A helical minibinder for the SEA domain of mouse perlecan

The binder covered a patch of strands, with adjoining helices and loops, on the SEA domain of mouse basement membrane-specific heparan sulfate proteoglycan core protein (perlecan). This surface mixes aromatic and aliphatic side chains with polar and charged ones. Every structure and outcome here was computed, and none was measured.

Target sequence: QMVYFRALVNFTRSIEYSPQLEDASAKEFREVSEAVVEKLEPEYRKIPGDQIVSVVFIKELDGWVFVELDVGSEGNADGSQIQEVLHTVVSSGSIGPYVTSPWGFKFRRLGT

Starting binder: MVLTLEEQIDEARALMFAQKKLLNRVVALLKKVGSNEIIKQIAKELYDAAQEEYIKLLKRERAQ

Predicted structure:
Amino acid sequence: QMVYFRALVNFTRSIEYSPQLEDASAKEFREVSEAVVEKLEPEYRKIPGDQIVSVVFIKELDGWVFVELDVGSEGNADGSQIQEVLHTVVSSGSIGPYVTSPWGFKFRRLGT
Amino acid sequence: MVLTLEEQIDEARALMFAQKKLLNRVVALLKKVGSNEIIKQIAKELYDAAQEEYIKLLKRERAQ
């Protein structure tokens, strides 16, 4: 059975904000989401189970762009492992073409 | 019986991830045995639709 998590990730100013980023059917939302997911899903091959990533929100706060994403995990319910993979990539300073910061990072399990 | 918003969100999340899992498997198979753009596009459209519905419900939840 799949277990779900949500993360908040700070993309700093490396994504140019537009209102279309908040529209799930818009090209702008899809392009950012696909670039992020394409880079993150392979990083999860380092831990047990299958982790699937989906972006659910892109929003602006004080000039920074934050991305909220969900991680679904089959075969691994260890939130600490799943969080650490993501936090390590975020702390390394980039996800795909985008600059990231661990400042403001949040991670929680969904469904409780 | 009427589902609560929370129950609708749970179902939409599960469906979205099921469709993404299928899409990922289709992509991996096509890399191994050769491309079939029709099958890949159908799987992508199903995932996109499920994601849009899930996000719609999440926005409703945040507006409460």

Two helices of the 64-residue binder met the target. On the first, F17 lay against target M2, Y4, I52 and the stretch from D70 to G72, while K20 and N24 engaged target E41. The second ran from target E34 and R30 past S54 to V56 and F57. Each round applied edits to the current lead, initially this design, and was compared with it.

Round 1 changed M to T at position 16, K to D at position 44 and L to M at position 58, and computed binding fell sharply. On the first helix, T16 hardly reached target S54. On the second, D44 lost the salt bridge to target E34, while M58 kept the leucine's partners. Binder K20 also lost its bridge to target E41. The missing charge pairs probably contributed, and the edits were dropped.

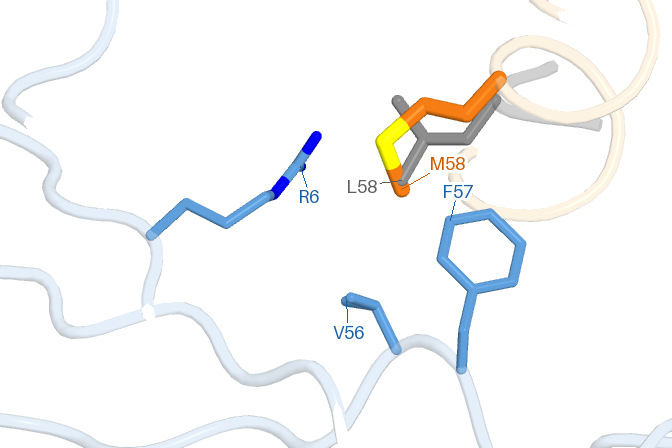
L to M at position 58, with the old side chain gray, the new one orange and target R6, V56 and F57 blue. Dashes in these pictures mark polar contacts in a single prediction; only those that persist from model to model count as bonds in the text.

Round 2, with A to R at position 14, K to S at position 20 and E to Q at position 52, badly underperformed in silico. Position 14 only grazed target Y4 either way. The neutral S20 and Q52 retained some packing but gave up salt bridges to target E41 and R30, respectively, a plausible cost to both helices. The starting design stayed.

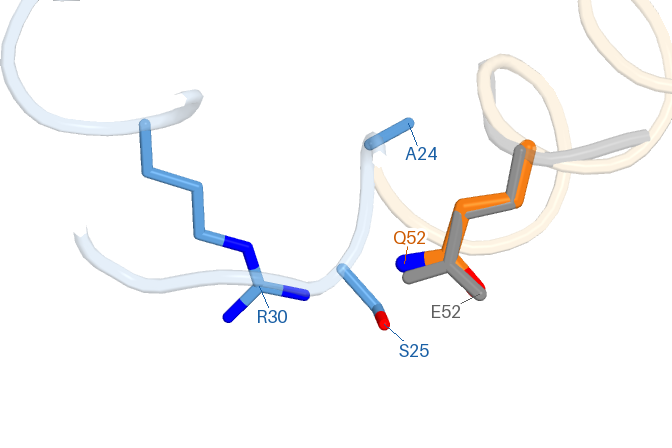
E to Q at position 52, with target A24, S25 and R30.

In round 3, A to R at position 14, D to Y at position 48 and K to R at position 59 raised computed binding. On the second helix, Y48 still lay against target R30 but exchanged the aspartate's salt bridge for a hydrogen bond to target E34. Binder R59, like the lysine, touched target F57 and bonded to the backbone of E22, and binder R14 remained peripheral. Tyrosine's broad ring and hydroxyl may have helped, though no edit was isolated. All three entered the current lead.

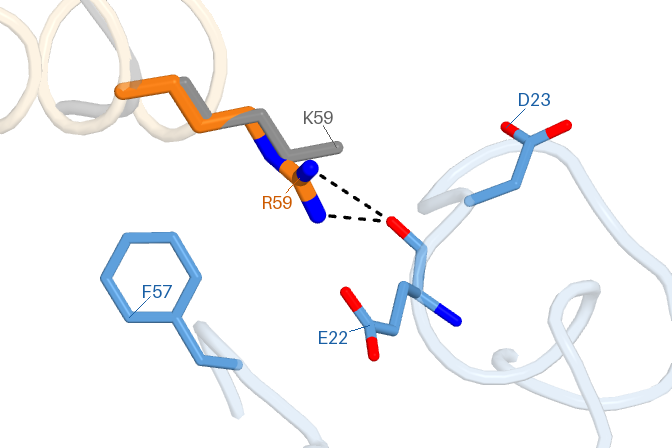
K to R at position 59, with target E22, D23 and F57.

Round 4 paired D to Q at position 10 with Y to S at position 47, and computed binding went down steeply. Q10, on the first helix, added a hydrogen bond to the backbone of target T112. On the second, serine was apparently too short to replace the tyrosine's bond to target S54, and binder Q51 lost its bonds to that strand too. Neither edit was kept.

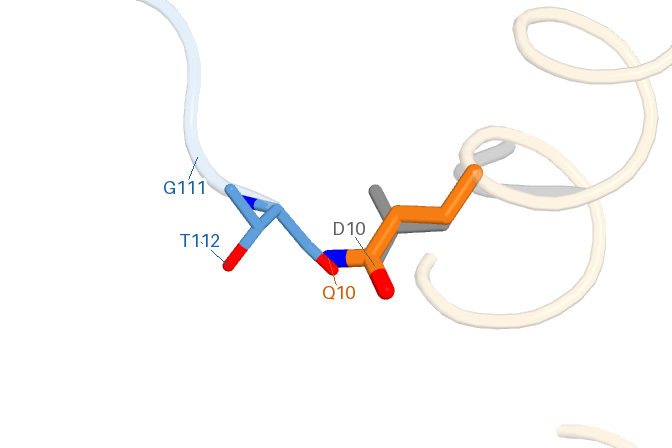
D to Q at position 10, with target G111 and T112.

Round 5 tried K to G at position 21 and R to K at position 59, leaving computed binding about level. Glycine in the first helix removed a salt bridge to target E74 and most contact with target I52, suggesting that these mattered little. Binder K59 kept the arginine's contacts. The current lead stood.

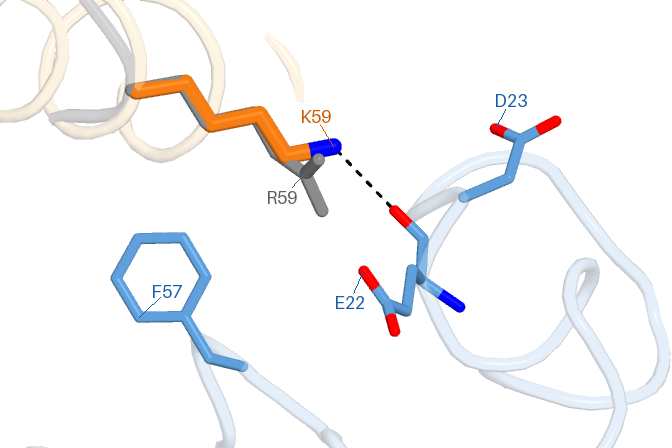
R to K at position 59, with target E22, D23 and F57.

Round 6 combined Q to E at position 41, R to K at position 59 and E to K at position 61, and performed much the same in silico. Second-helix positions 41 and 61 had no lasting target contact before or after, and lysine again stood in for arginine at 59. The edits were not retained.

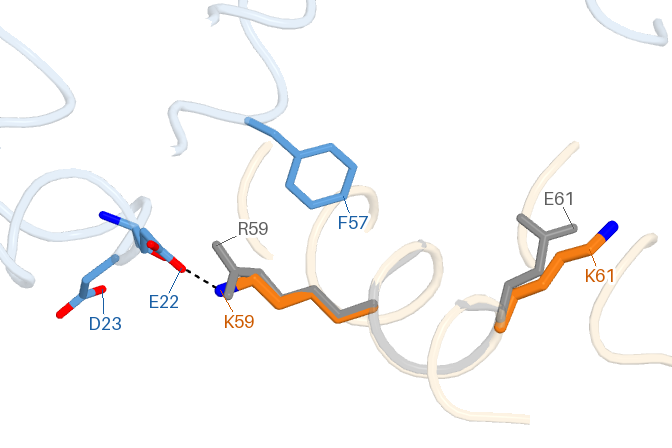
R to K at position 59 and E to K at position 61, with target E22, D23 and F57.

With I to T at position 55 and R to K at position 59, round 7 underperformed in silico. On the second helix, I55 had rested against target A24, F29 and V56, and the smaller, polar threonine lost F29. Since lysine at 59 had twice been tolerated, thinner hydrophobic packing was the likelier cause. Both edits were set aside.

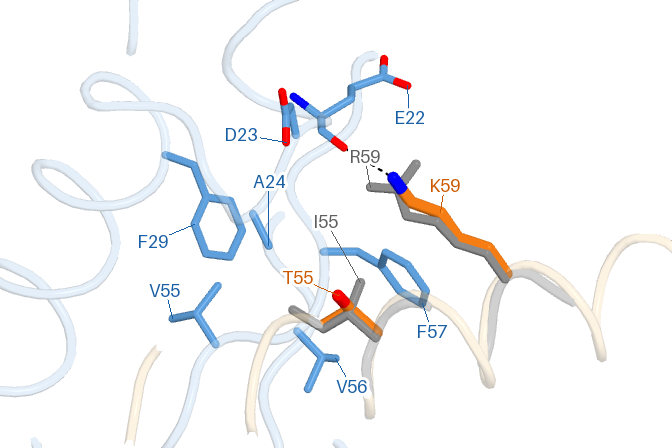
I to T at position 55 and R to K at position 59, with target E22, A24, F29, V56 and F57.

Round 8 changed Q to V at position 51 and I to M at position 55, and computed binding held steady. V51 traded hydrogen bonds to target S54 and the V55 backbone for packing against A24 and F29. Binder M55 kept target A24 and F29 and reached F57 instead of V56. Nonpolar contact may have offset the lost bonds, but the current lead remained.

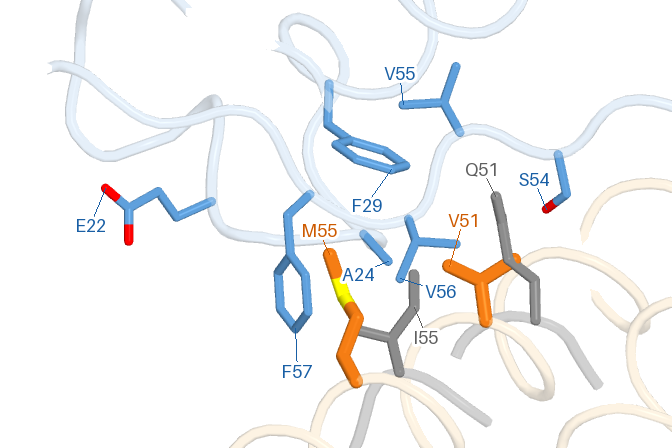
Q to V at position 51 and I to M at position 55, with target A24, F29 and S54 through F57.

Round 9 brought Y to N at position 47, R to V at position 59 and R to Y at position 62, with a large fall in computed binding. Along the second helix, N47 lost the bond to target S54, and V59 the bond to the target E22 backbone. Y62 replaced a salt bridge to target E68 with hydrogen bonds to target R6 and E68. Shortening position 47 was again a suspect, though not the only one, and the edits were discarded.

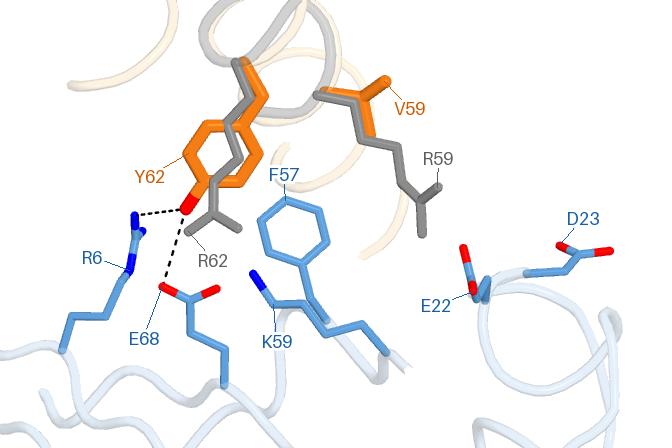
R to V at position 59 and R to Y at position 62, with target R6, E22, F57 and E68.

In round 10, R to Y at position 13, N to L at position 24 and R to H at position 59 underperformed in silico by a wide margin. On the first helix, Y13 kept target Y4 but left L110 and G111 for M2 and G72, while binder F17 lost target Y4, D70 and V71. L24 could not hydrogen-bond to target E41, and H59 lost the bond to the target E22 backbone. Disturbed aromatic packing and missing polar contacts could both have contributed. Nothing was carried forward.

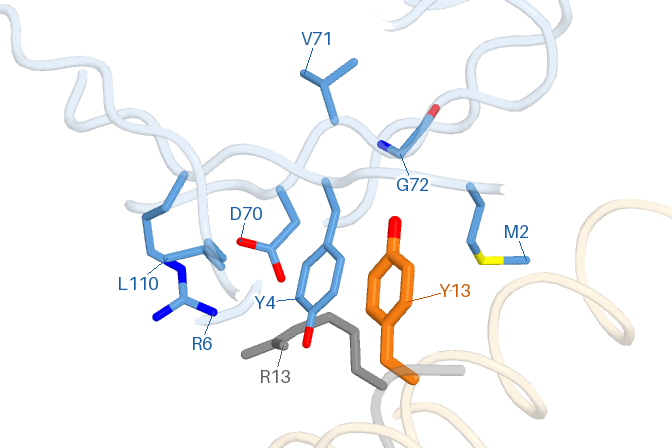
R to Y at position 13, with target M2, Y4, R6, G72 and L110.

Round 11 made E to Q at position 7, K to S at position 21 and Q to R at position 51, and computed binding went up slightly. The longer, positive R51 exchanged bonds to target S54 and V55 for contact with F29, a hydrogen bond to S33 and a salt bridge to E34 on the target helix. This may have outweighed the loss of the links from binder positions 21 and 48 to target E74 and E34. Position 7 made no stable contact either way. This variant became the current lead.

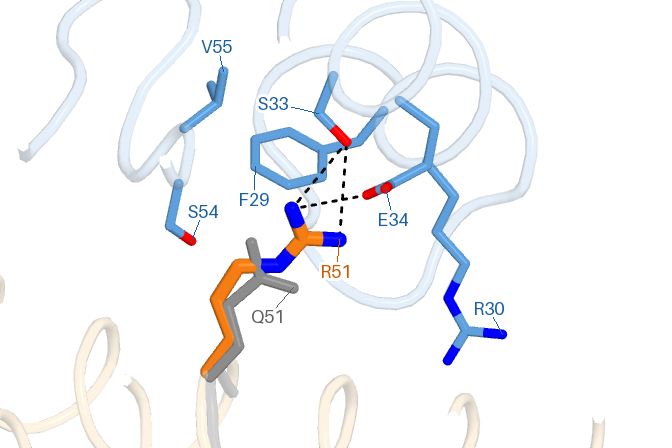
Q to R at position 51, with target F29, S33, E34, S54 and V55.

Round 12 applied R to Q at position 14, R to Q at position 51 and R to K at position 59, and computed binding went down. Q51 returned to the target strand and gave up the helix, whereas positions 14 and 59 kept their contacts. That pointed toward arginine at 51 without isolating it, and the current lead was retained.

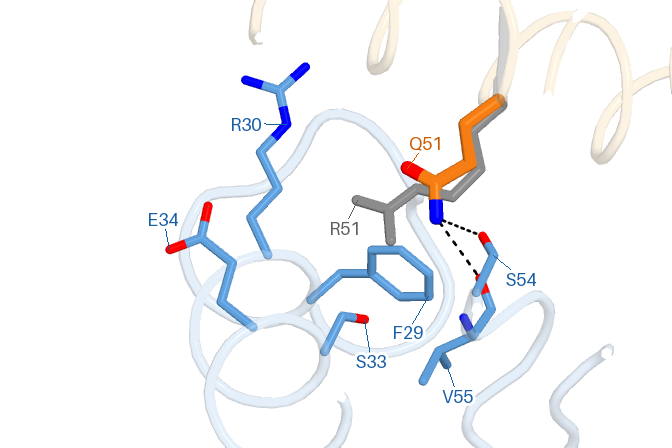
R to Q at position 51, with target F29, S33, E34, S54 and V55.

Round 13, S to P at position 35 and A to S at position 49, narrowly outperformed the current lead in silico. Neither position, in the connecting loop and second helix respectively, held a target contact before or after, so direct contacts did not explain the gain. Elsewhere, binder E45 gained a salt bridge to target R30, and R51 a bond to the target V55 backbone, perhaps through a subtle shift of the helix. Both edits were kept.

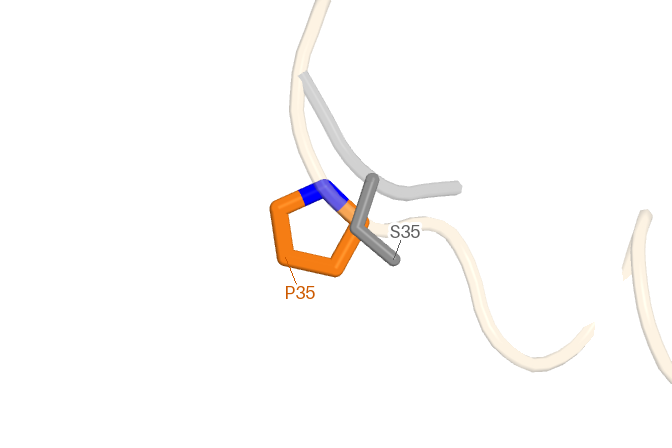
S to P at position 35, with no target residue near enough to be drawn.

In round 14, D to E at position 10 and E to D at position 52 left computed binding essentially unchanged. The longer E10 settled against target G111 and T112, while the shorter D52 scarcely reached target A24, S25 and R30 and lost its salt bridge. Gain and loss may have cancelled, and neither edit was adopted.

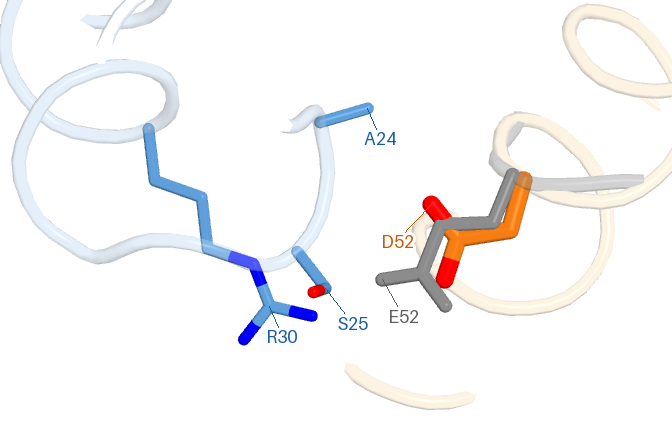
E to D at position 52, with target A24, S25 and R30.

The best design came from round 13 and far outperformed the start in silico. Its new residues were Q7, R14, S21, P35, Y48, S49, R51 and R59, and its interface was predicted with confidence.

Final binder: MVLTLEQQIDEARRLMFAQKSLLNRVVALLKKVGPNEIIKQIAKELYYSAREEYIKLLRRERAQ

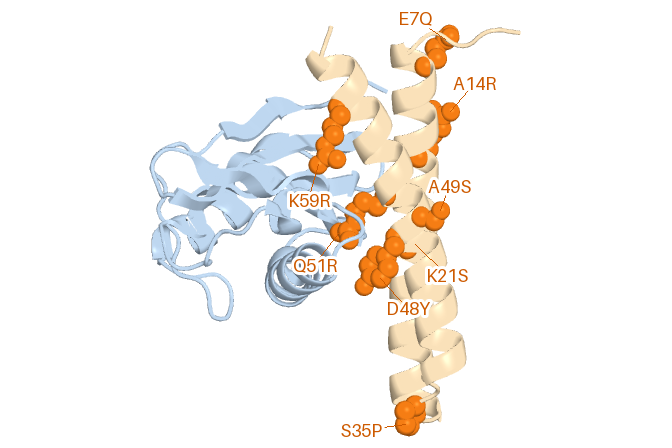
The final complex, with the target pale blue, the binder pale orange and side chains that differ from the start as orange spheres.

Although edits were always tested in groups, the predictions favored a recognizable pattern. Nonpolar packing came from an aromatic F17 against target Y4 and I52, and from I55 and L58 over the patch formed by target F29, V56 and F57. Around these, the favored polar groups were K20 and N24 facing target E41, Y47 reaching target S54, Y48 and E52 beside target R30, and Y54 bonded to target R6 and D70. Arginine at 51 spanned the target's helix and strand, and either arginine or lysine at 59 reached the target E22 backbone. The predictions disfavored designs that shortened Y47, put a small polar residue at 55, displaced F17, or gave up the polar links to target E41.